Mutating a minibinder against a bacterial KTSC domain-containing protein

Target, a bacterial KTSC domain-containing protein: MQSYRNLAGNSGVEAFDILTDGIWVRFVNGGTYLYDYRVPGRAHVEQMKRLARAGRGLSSYISRSGAQYAERID

Starting binder, 75 residues: MPITRAEARAMFSEPENREILKKYYRYYARRGRPWYAFLKLGKGMFQRYFGRKPSVEDSRISREVFREMEAEFAQ

A model of the two together, with the target as the first chain:
């Protein structure tokens, strides 16, 4: 996984992996979650990729948007 | 087209890949997080071996095969 830069300094997101049709997001204390084009959908996934690359706003976006995950790994 | 299970096994069985997976598996297993070896290394290993970004299905297949091979990395 690629480390999340956390430029705001207060993110619950630790790392991510960008896939062609999804993104894995690892949270500091919450496991690892897959978001893909099926769940929660392409628009959410592409926004998450943009925020992940930018290093800010990813955790806030996931929390506020209500985007559902497709899978979870503990 | 997603990778096959046989292709995933070949990737994890490459001597250099196998050795680094064993090293990271032992490190994270001692910390109660053995899956982190795959999470840490899997995408980069896939991209080097197959020359492309993994899809969700590639990732799913790789995880299933990694899980099946887990005992080999614990040695």
């Amino acid at each position: 996984m690629q480390s999340y830069r956390n430029l705001a300094g207060n993110s619950g997101v630790e790392a991510f992996d960008i896939l062609t049709d999804g993104i894995w997001v690892r949270f500091v204390n919450g496991g690892t979650y897959l978001y893909d084009y099926r769940v929660p959908g392409r628009a959410h996934v592409e926004q998450m990729k943009r925020l992940a690359r930018a290093g800010r706003g990813l955790s806030s976006y996931i929390s506020r948007s209500g985007a559902q995950y497709a899978e979870r790994i503990d | 087209m997603p990778i096959t299970r046989a292709e995933a096994r070949a990737m994890f069985s490459e001597p250099e890949n196998r050795e680094i997976l064993k090293k990271y598996y032992r490190y994270y297993a001692r910390r109660g997080r053995p899956w982190y070896a795959f999470l840490k290394l899997g995408k980069g290993m896939f991209q080097r071996y197959f020359g492309r970004k993994p899809s969700v299905e590639d990732s799913r297949i790789s995880r299933e095969v990694f899980r099946e091979m887990e005992a080999e990395f614990a040695q």

The site is a set of target strands and adjoining loops, where hydrophobic L19, W24, L34 and I73 lie among charged D17, D21, R26 and E71. The binder meets it with helix 3, helix 4 and the loop between them. Every structure and outcome here is computed by prediction, and none comes from a binding measurement. Each mutant is made from and compared with the working design, the best so far, which is initially the starting binder.

Mutant 1. R60Q, in helix 4, is expected to hurt badly. Binder R60 forms a salt bridge with target E71, and with glutamine in its place the binder cannot be positioned reliably. Glutamine is shorter and uncharged, so the lost charge pairing is a likely cause.

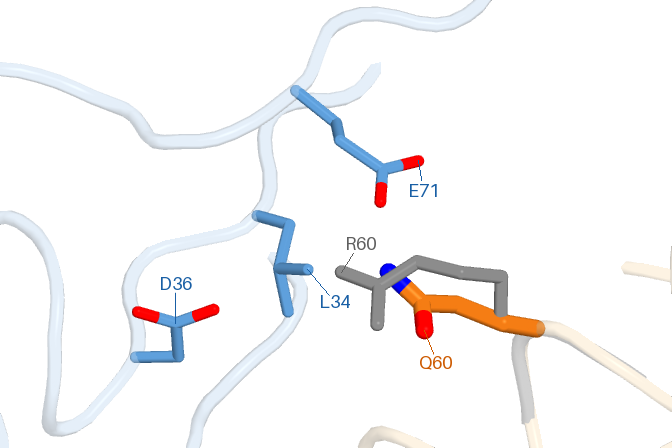
R60Q overlaid on the earlier pose, with the old side chain gray, the new one orange, and target L34, D36 and E71 blue. Each close-up shows one of several predicted models, with close polar atoms joined by dashes; some don't hold up in repeat predictions, and the text doesn't count them.

Mutant 2. P54Q, in the loop before helix 4, gives a far poorer predicted binder. Both residues rest against target L19 and share a backbone hydrogen bond with target T20, though neighbouring binder K53 loses its contact with L19. Proline restricts the backbone, so its value may lie in holding the loop's shape.

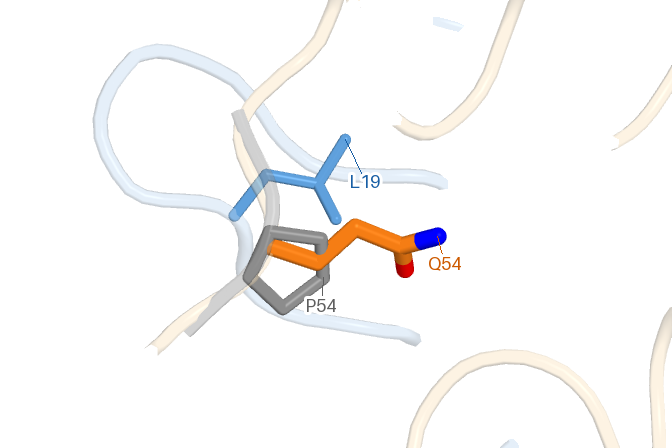
P54Q beside target L19.

Mutant 3. With G42F, in helix 3, predicted affinity is much higher. Glycine makes no lasting contact, whereas phenylalanine lies against target W24. Covering that indole with an aromatic ring apparently outweighs two losses: the hydrogen bond from binder S59 to W24, and the contact of binder V56 with target L19. G42F enters the working design.

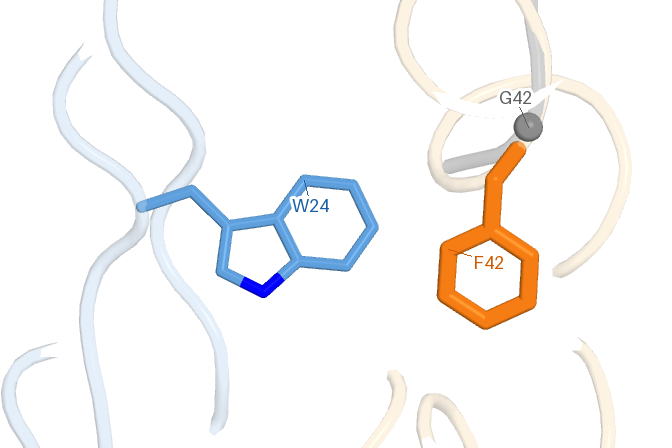
G42F beside target W24.

Mutant 4. Y36F in helix 3, with V56I, R60Q and R63T in helix 4, makes the modelled interaction much weaker. In the working design, binder Y36 grazes target R26 and D74, binder V56 sits on target D21 and L34, and both arginines pair with target E71, R60 also reaching target D36. The mutant has no dependable placement. Removing both positive charges from this acidic patch is probably costly, but R60Q was already damaging alone, so the other three mutations cannot be judged.

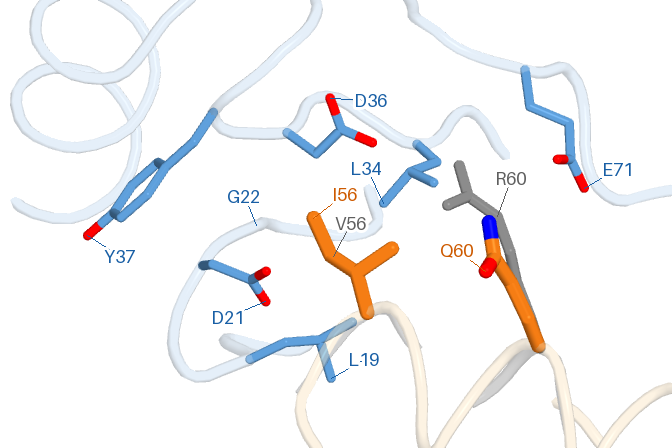
V56I and R60Q overlaid on the earlier pose, near target D21, L34, D36 and E71.

Mutant 5. The loop mutation S55F lowers predicted affinity. Serine only brushes target L19, T20 and D21, while phenylalanine presses against T20 and D21, and binder P54 gains a backbone hydrogen bond to T20. These added contacts do not explain the decline.

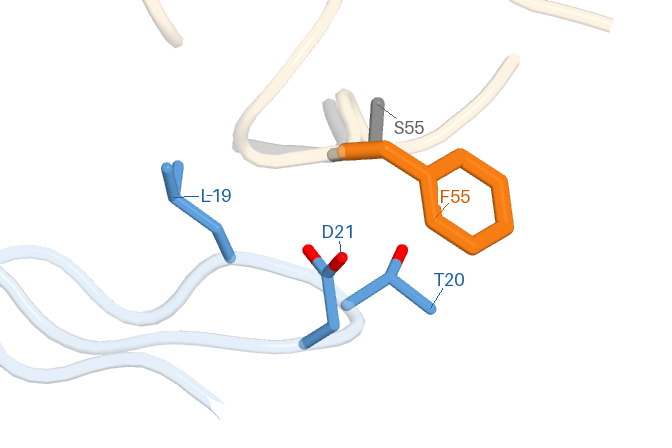
S55F beside target L19, T20 and D21.

Mutant 6. K43V, in helix 3, is expected to help. Lysine lies against target D17 and donates a hydrogen bond to the backbone of target I18. Valine gives up that bond, keeps D17 and adds target W24, while binder K53 loses contact with target L19 and T20. A compact hydrophobic side chain seems to suit the edge of the indole better than a long charged one. K43V is carried forward.

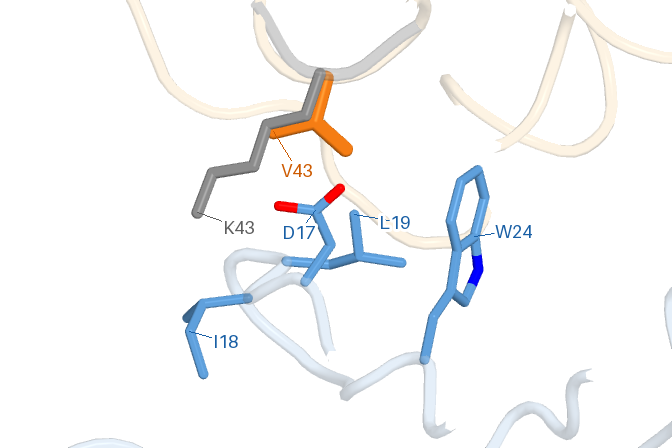
K43V among target D17, I18, L19 and W24.

Mutant 7. The modelled interaction gets weaker with F42W. Phenylalanine contacts target W24, but tryptophan contacts target L19 instead. Binder F38 and L39 also lose W24, although binder S59 and R63 pick it up. The larger ring probably disturbs how helix 3 sits over W24, and F42 stays.

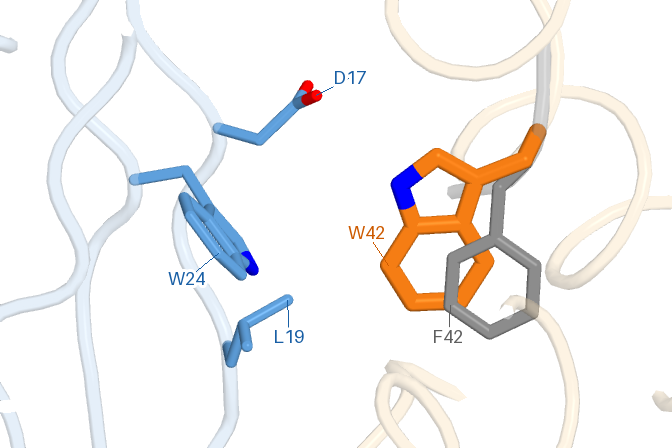
F42W near target D17, L19 and W24.

Mutant 8. K53Q, in the binder loop, leaves predicted affinity about the same. Lysine touches target I18; glutamine keeps that contact, hydrogen-bonds to the I18 backbone and reaches target L19 and T20. The new bond may do little more than replace one to water. The working design keeps K53.

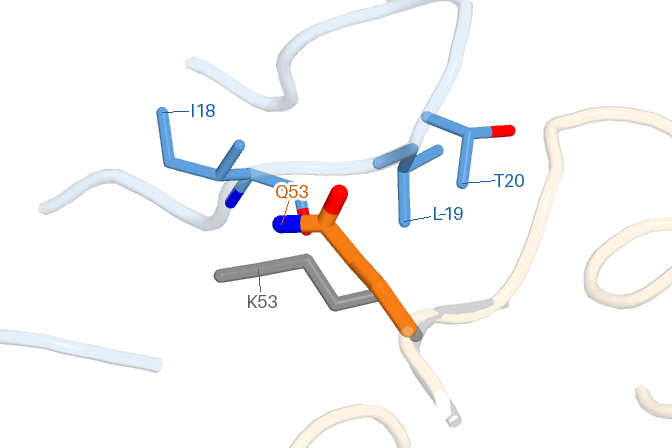
K53Q beside target I18, L19 and T20.

Mutant 9. Combining Y36W, L39R and F42S in helix 3 with R63D in helix 4 yields a much poorer predicted binder. Binder position 36 keeps target R26 but loses D74. Binder L39 spans target W24, T32, I73 and D74, of which arginine retains only W24. Serine gives up the contact F42 makes with W24, and aspartate loses both the salt bridge to target E71 and the contact with I73. Hydrophobic cover and charge pairing go together, so no single mutation can be blamed.

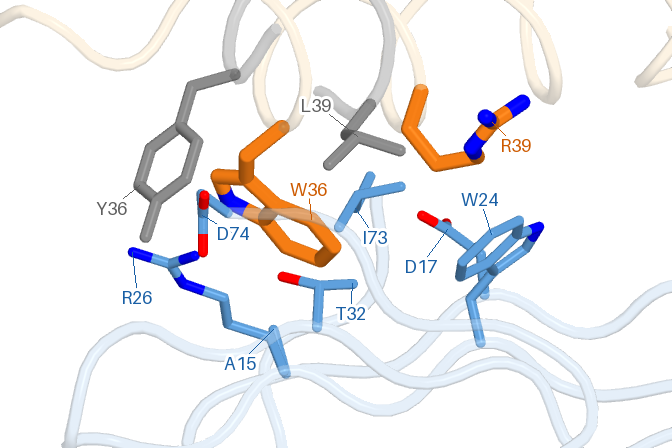
L39R and Y36W near target W24, R26, T32, I73 and D74.

Mutant 10. L39I is expected to make little difference. Like leucine, isoleucine covers target W24, T32 and I73, and it trades target D74 for M1. Binder R33 also comes close to the like-charged target R26. Either branched hydrophobic side chain appears to fit, and L39 is retained.

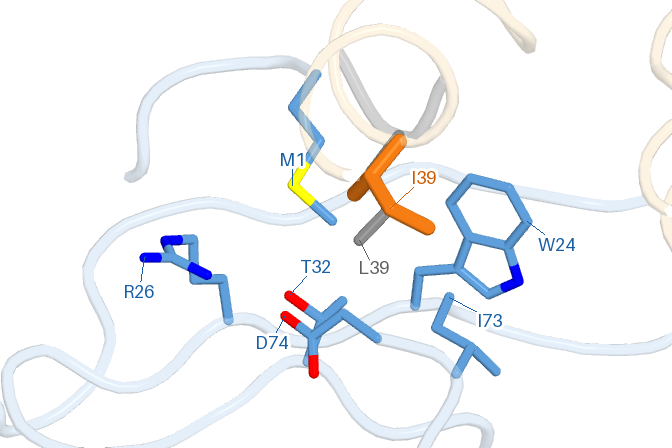
L39I among target M1, W24, T32, I73 and D74.

Mutant 11. Predicted affinity is lower for F38W, in helix 3. Both rings touch target W24, but in the mutant binder F42 and S59 lose W24 and binder L39 loses target D74. As at position 42, the extra bulk may come at its neighbours' expense.

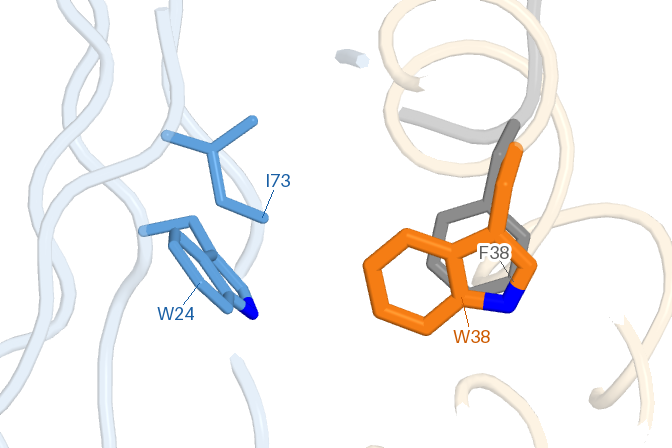
F38W near target W24 and I73.

Mutant 12. W35L, K40E and Q47E in helix 3, with S55T in the loop, make the modelled interaction stronger. Binder position 35 shifts its contact from target D74 to I73. Binder E40 keeps the backbone hydrogen bond with target M1 and adds a salt bridge to target R26, which lysine cannot form. Position 47 remains off the interface, and position 55 still skims the target. Binder Y36 gains hydrogen bonds to the target T32 side chain and the T32 and I73 backbones, while binder F38 and F42 lose target W24 and binder L39 loses D74. The new polar contacts may contribute, but no mutation is isolated. All four join the working design.

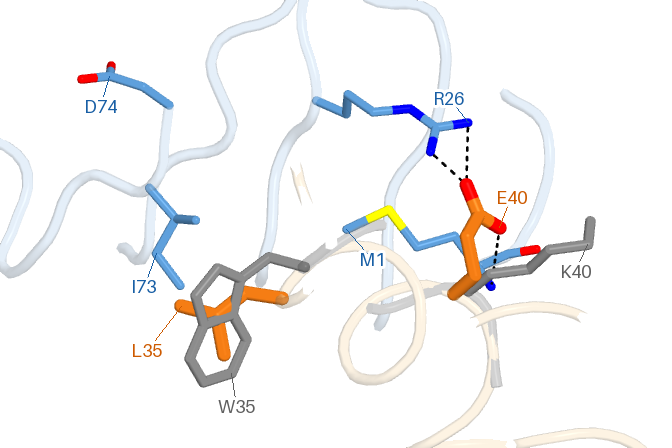
K40E and W35L near target M1, R26, I73 and D74.

Mutant 13. The loop mutations R33H, K53N and P54H, together with E40D, are expected to hurt greatly. Binder position 33 loses its hydrogen bond to the target G30 backbone. The shorter D40 no longer pairs with target R26 and sits near the like-charged target D17. Binder N53 exchanges target I18 for a glancing contact with T20, H54 keeps proline's contacts, and Y36 loses its recently gained hydrogen bonds. Charge repulsion is one plausible cause, and removing the proline, as in mutant 2, is another.

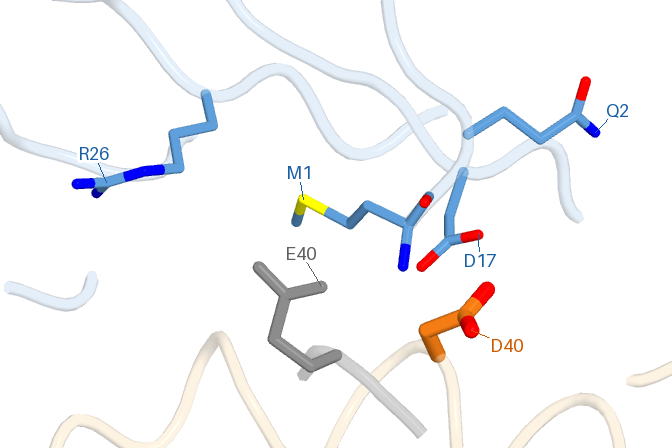
E40D near target M1, Q2, D17 and R26.

Mutant 14. With E40Q, the modelled interaction is essentially unchanged. The backbone bond to target M1 persists, the salt bridge to target R26 becomes a hydrogen bond, and binder R33 gains contact with target D74. This suggests that a polar group able to reach R26 is enough, even without a charge. E40 stays.

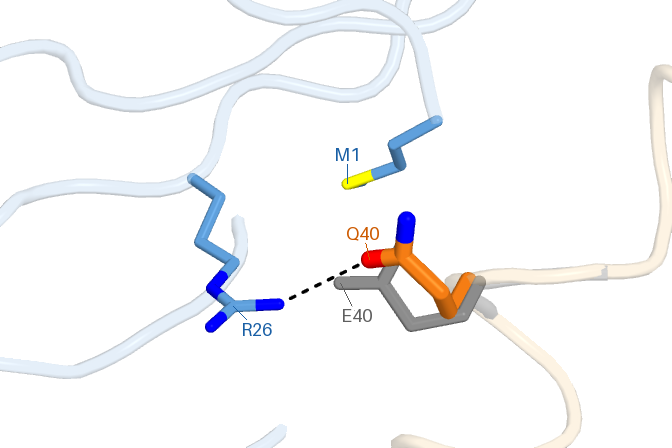
E40Q beside target M1 and R26.

Mutant 15. L35N gives a comparable predicted binder. Leucine rests on target I73, whereas asparagine only grazes I73 and D74, and binder Y36 loses its bonds to the target T32 and I73 backbones. Neither the leucine contact nor those bonds seem essential, which leaves the gain in mutant 12 without a clear source. L35 is kept.

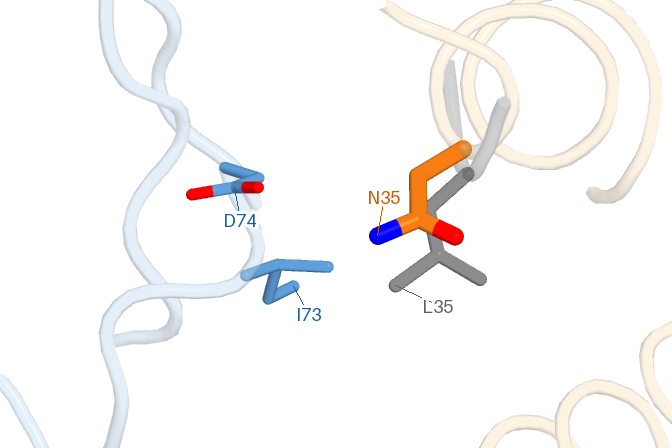
L35N beside target I73 and D74.

Mutant 16. Y28F in helix 2, K53R and T55S in the loop, and S59G in helix 4 together leave predicted affinity roughly level. Binder positions 28 and 59 give up faint contacts, and position 55 remains marginal. The new arginine extends from target I18 to L19 and T20 but approaches the target's own R53. Binder E40 and V56 gain contact with target M1 and L19 respectively, while binder Y36 again loses its backbone bonds to T32 and I73. The effects may be small or may cancel, and none of these mutations is adopted.

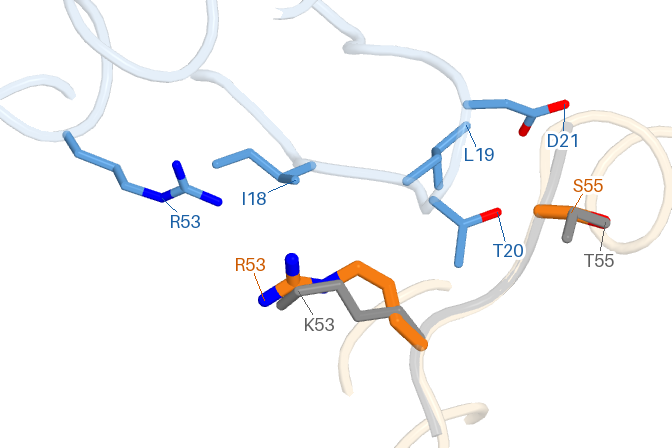
K53R and T55S near target I18, L19, T20, D21 and R53.

The best design overall is mutant 12, which carries W35L, K40E, G42F, K43V, Q47E and S55T. It is a far better predicted binder than the start, and its interface is modelled with confidence.

Final binder: MPITRAEARAMFSEPENREILKKYYRYYARRGRPLYAFLELFVGMFERYFGRKPTVEDSRISREVFREMEAEFAQ

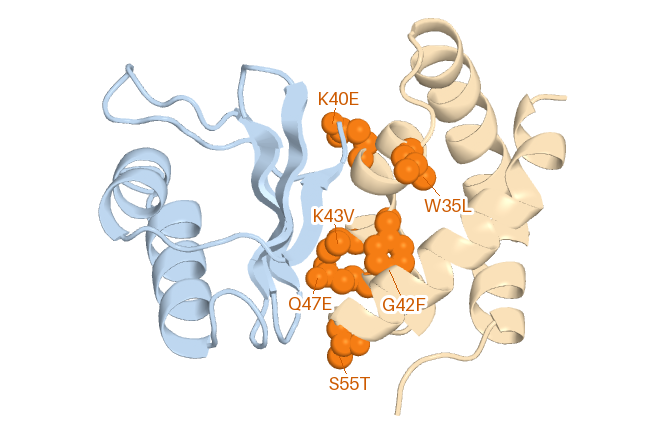
The final complex, with the target pale blue, the binder pale orange and side chains that differ from the start as orange spheres.

The predictions favor moderately sized hydrophobic side chains on helix 3 around target W24: phenylalanine at binder position 42, valine at 43, leucine or isoleucine at 39, and phenylalanine rather than tryptophan at 38. G42F brings the largest gain, although F42 and V43 no longer show steady contact with W24 in the final model. Nearby, binder Y36 hydrogen-bonds to target G30, T32 and I73, and either glutamate or glutamine at binder position 40 reaches target R26.

They also favor proline at binder position 54, whose backbone pairs with target T20, with binder V56 alongside on target D21 and L34. Helix 4 does best with arginines facing the acidic patch around target E71. Binder R63 holds that salt bridge in the final model, and replacing R60 is very costly in the starting design. Binder positions 35 and 53 tolerate some change. The things to avoid are tryptophan at 38 or 42, phenylalanine at 55, loss of the loop proline and loss of positive charge near E71. On the weaker evidence of combined mutations, the same goes for polar residues at 39 and 42 and aspartate at 40.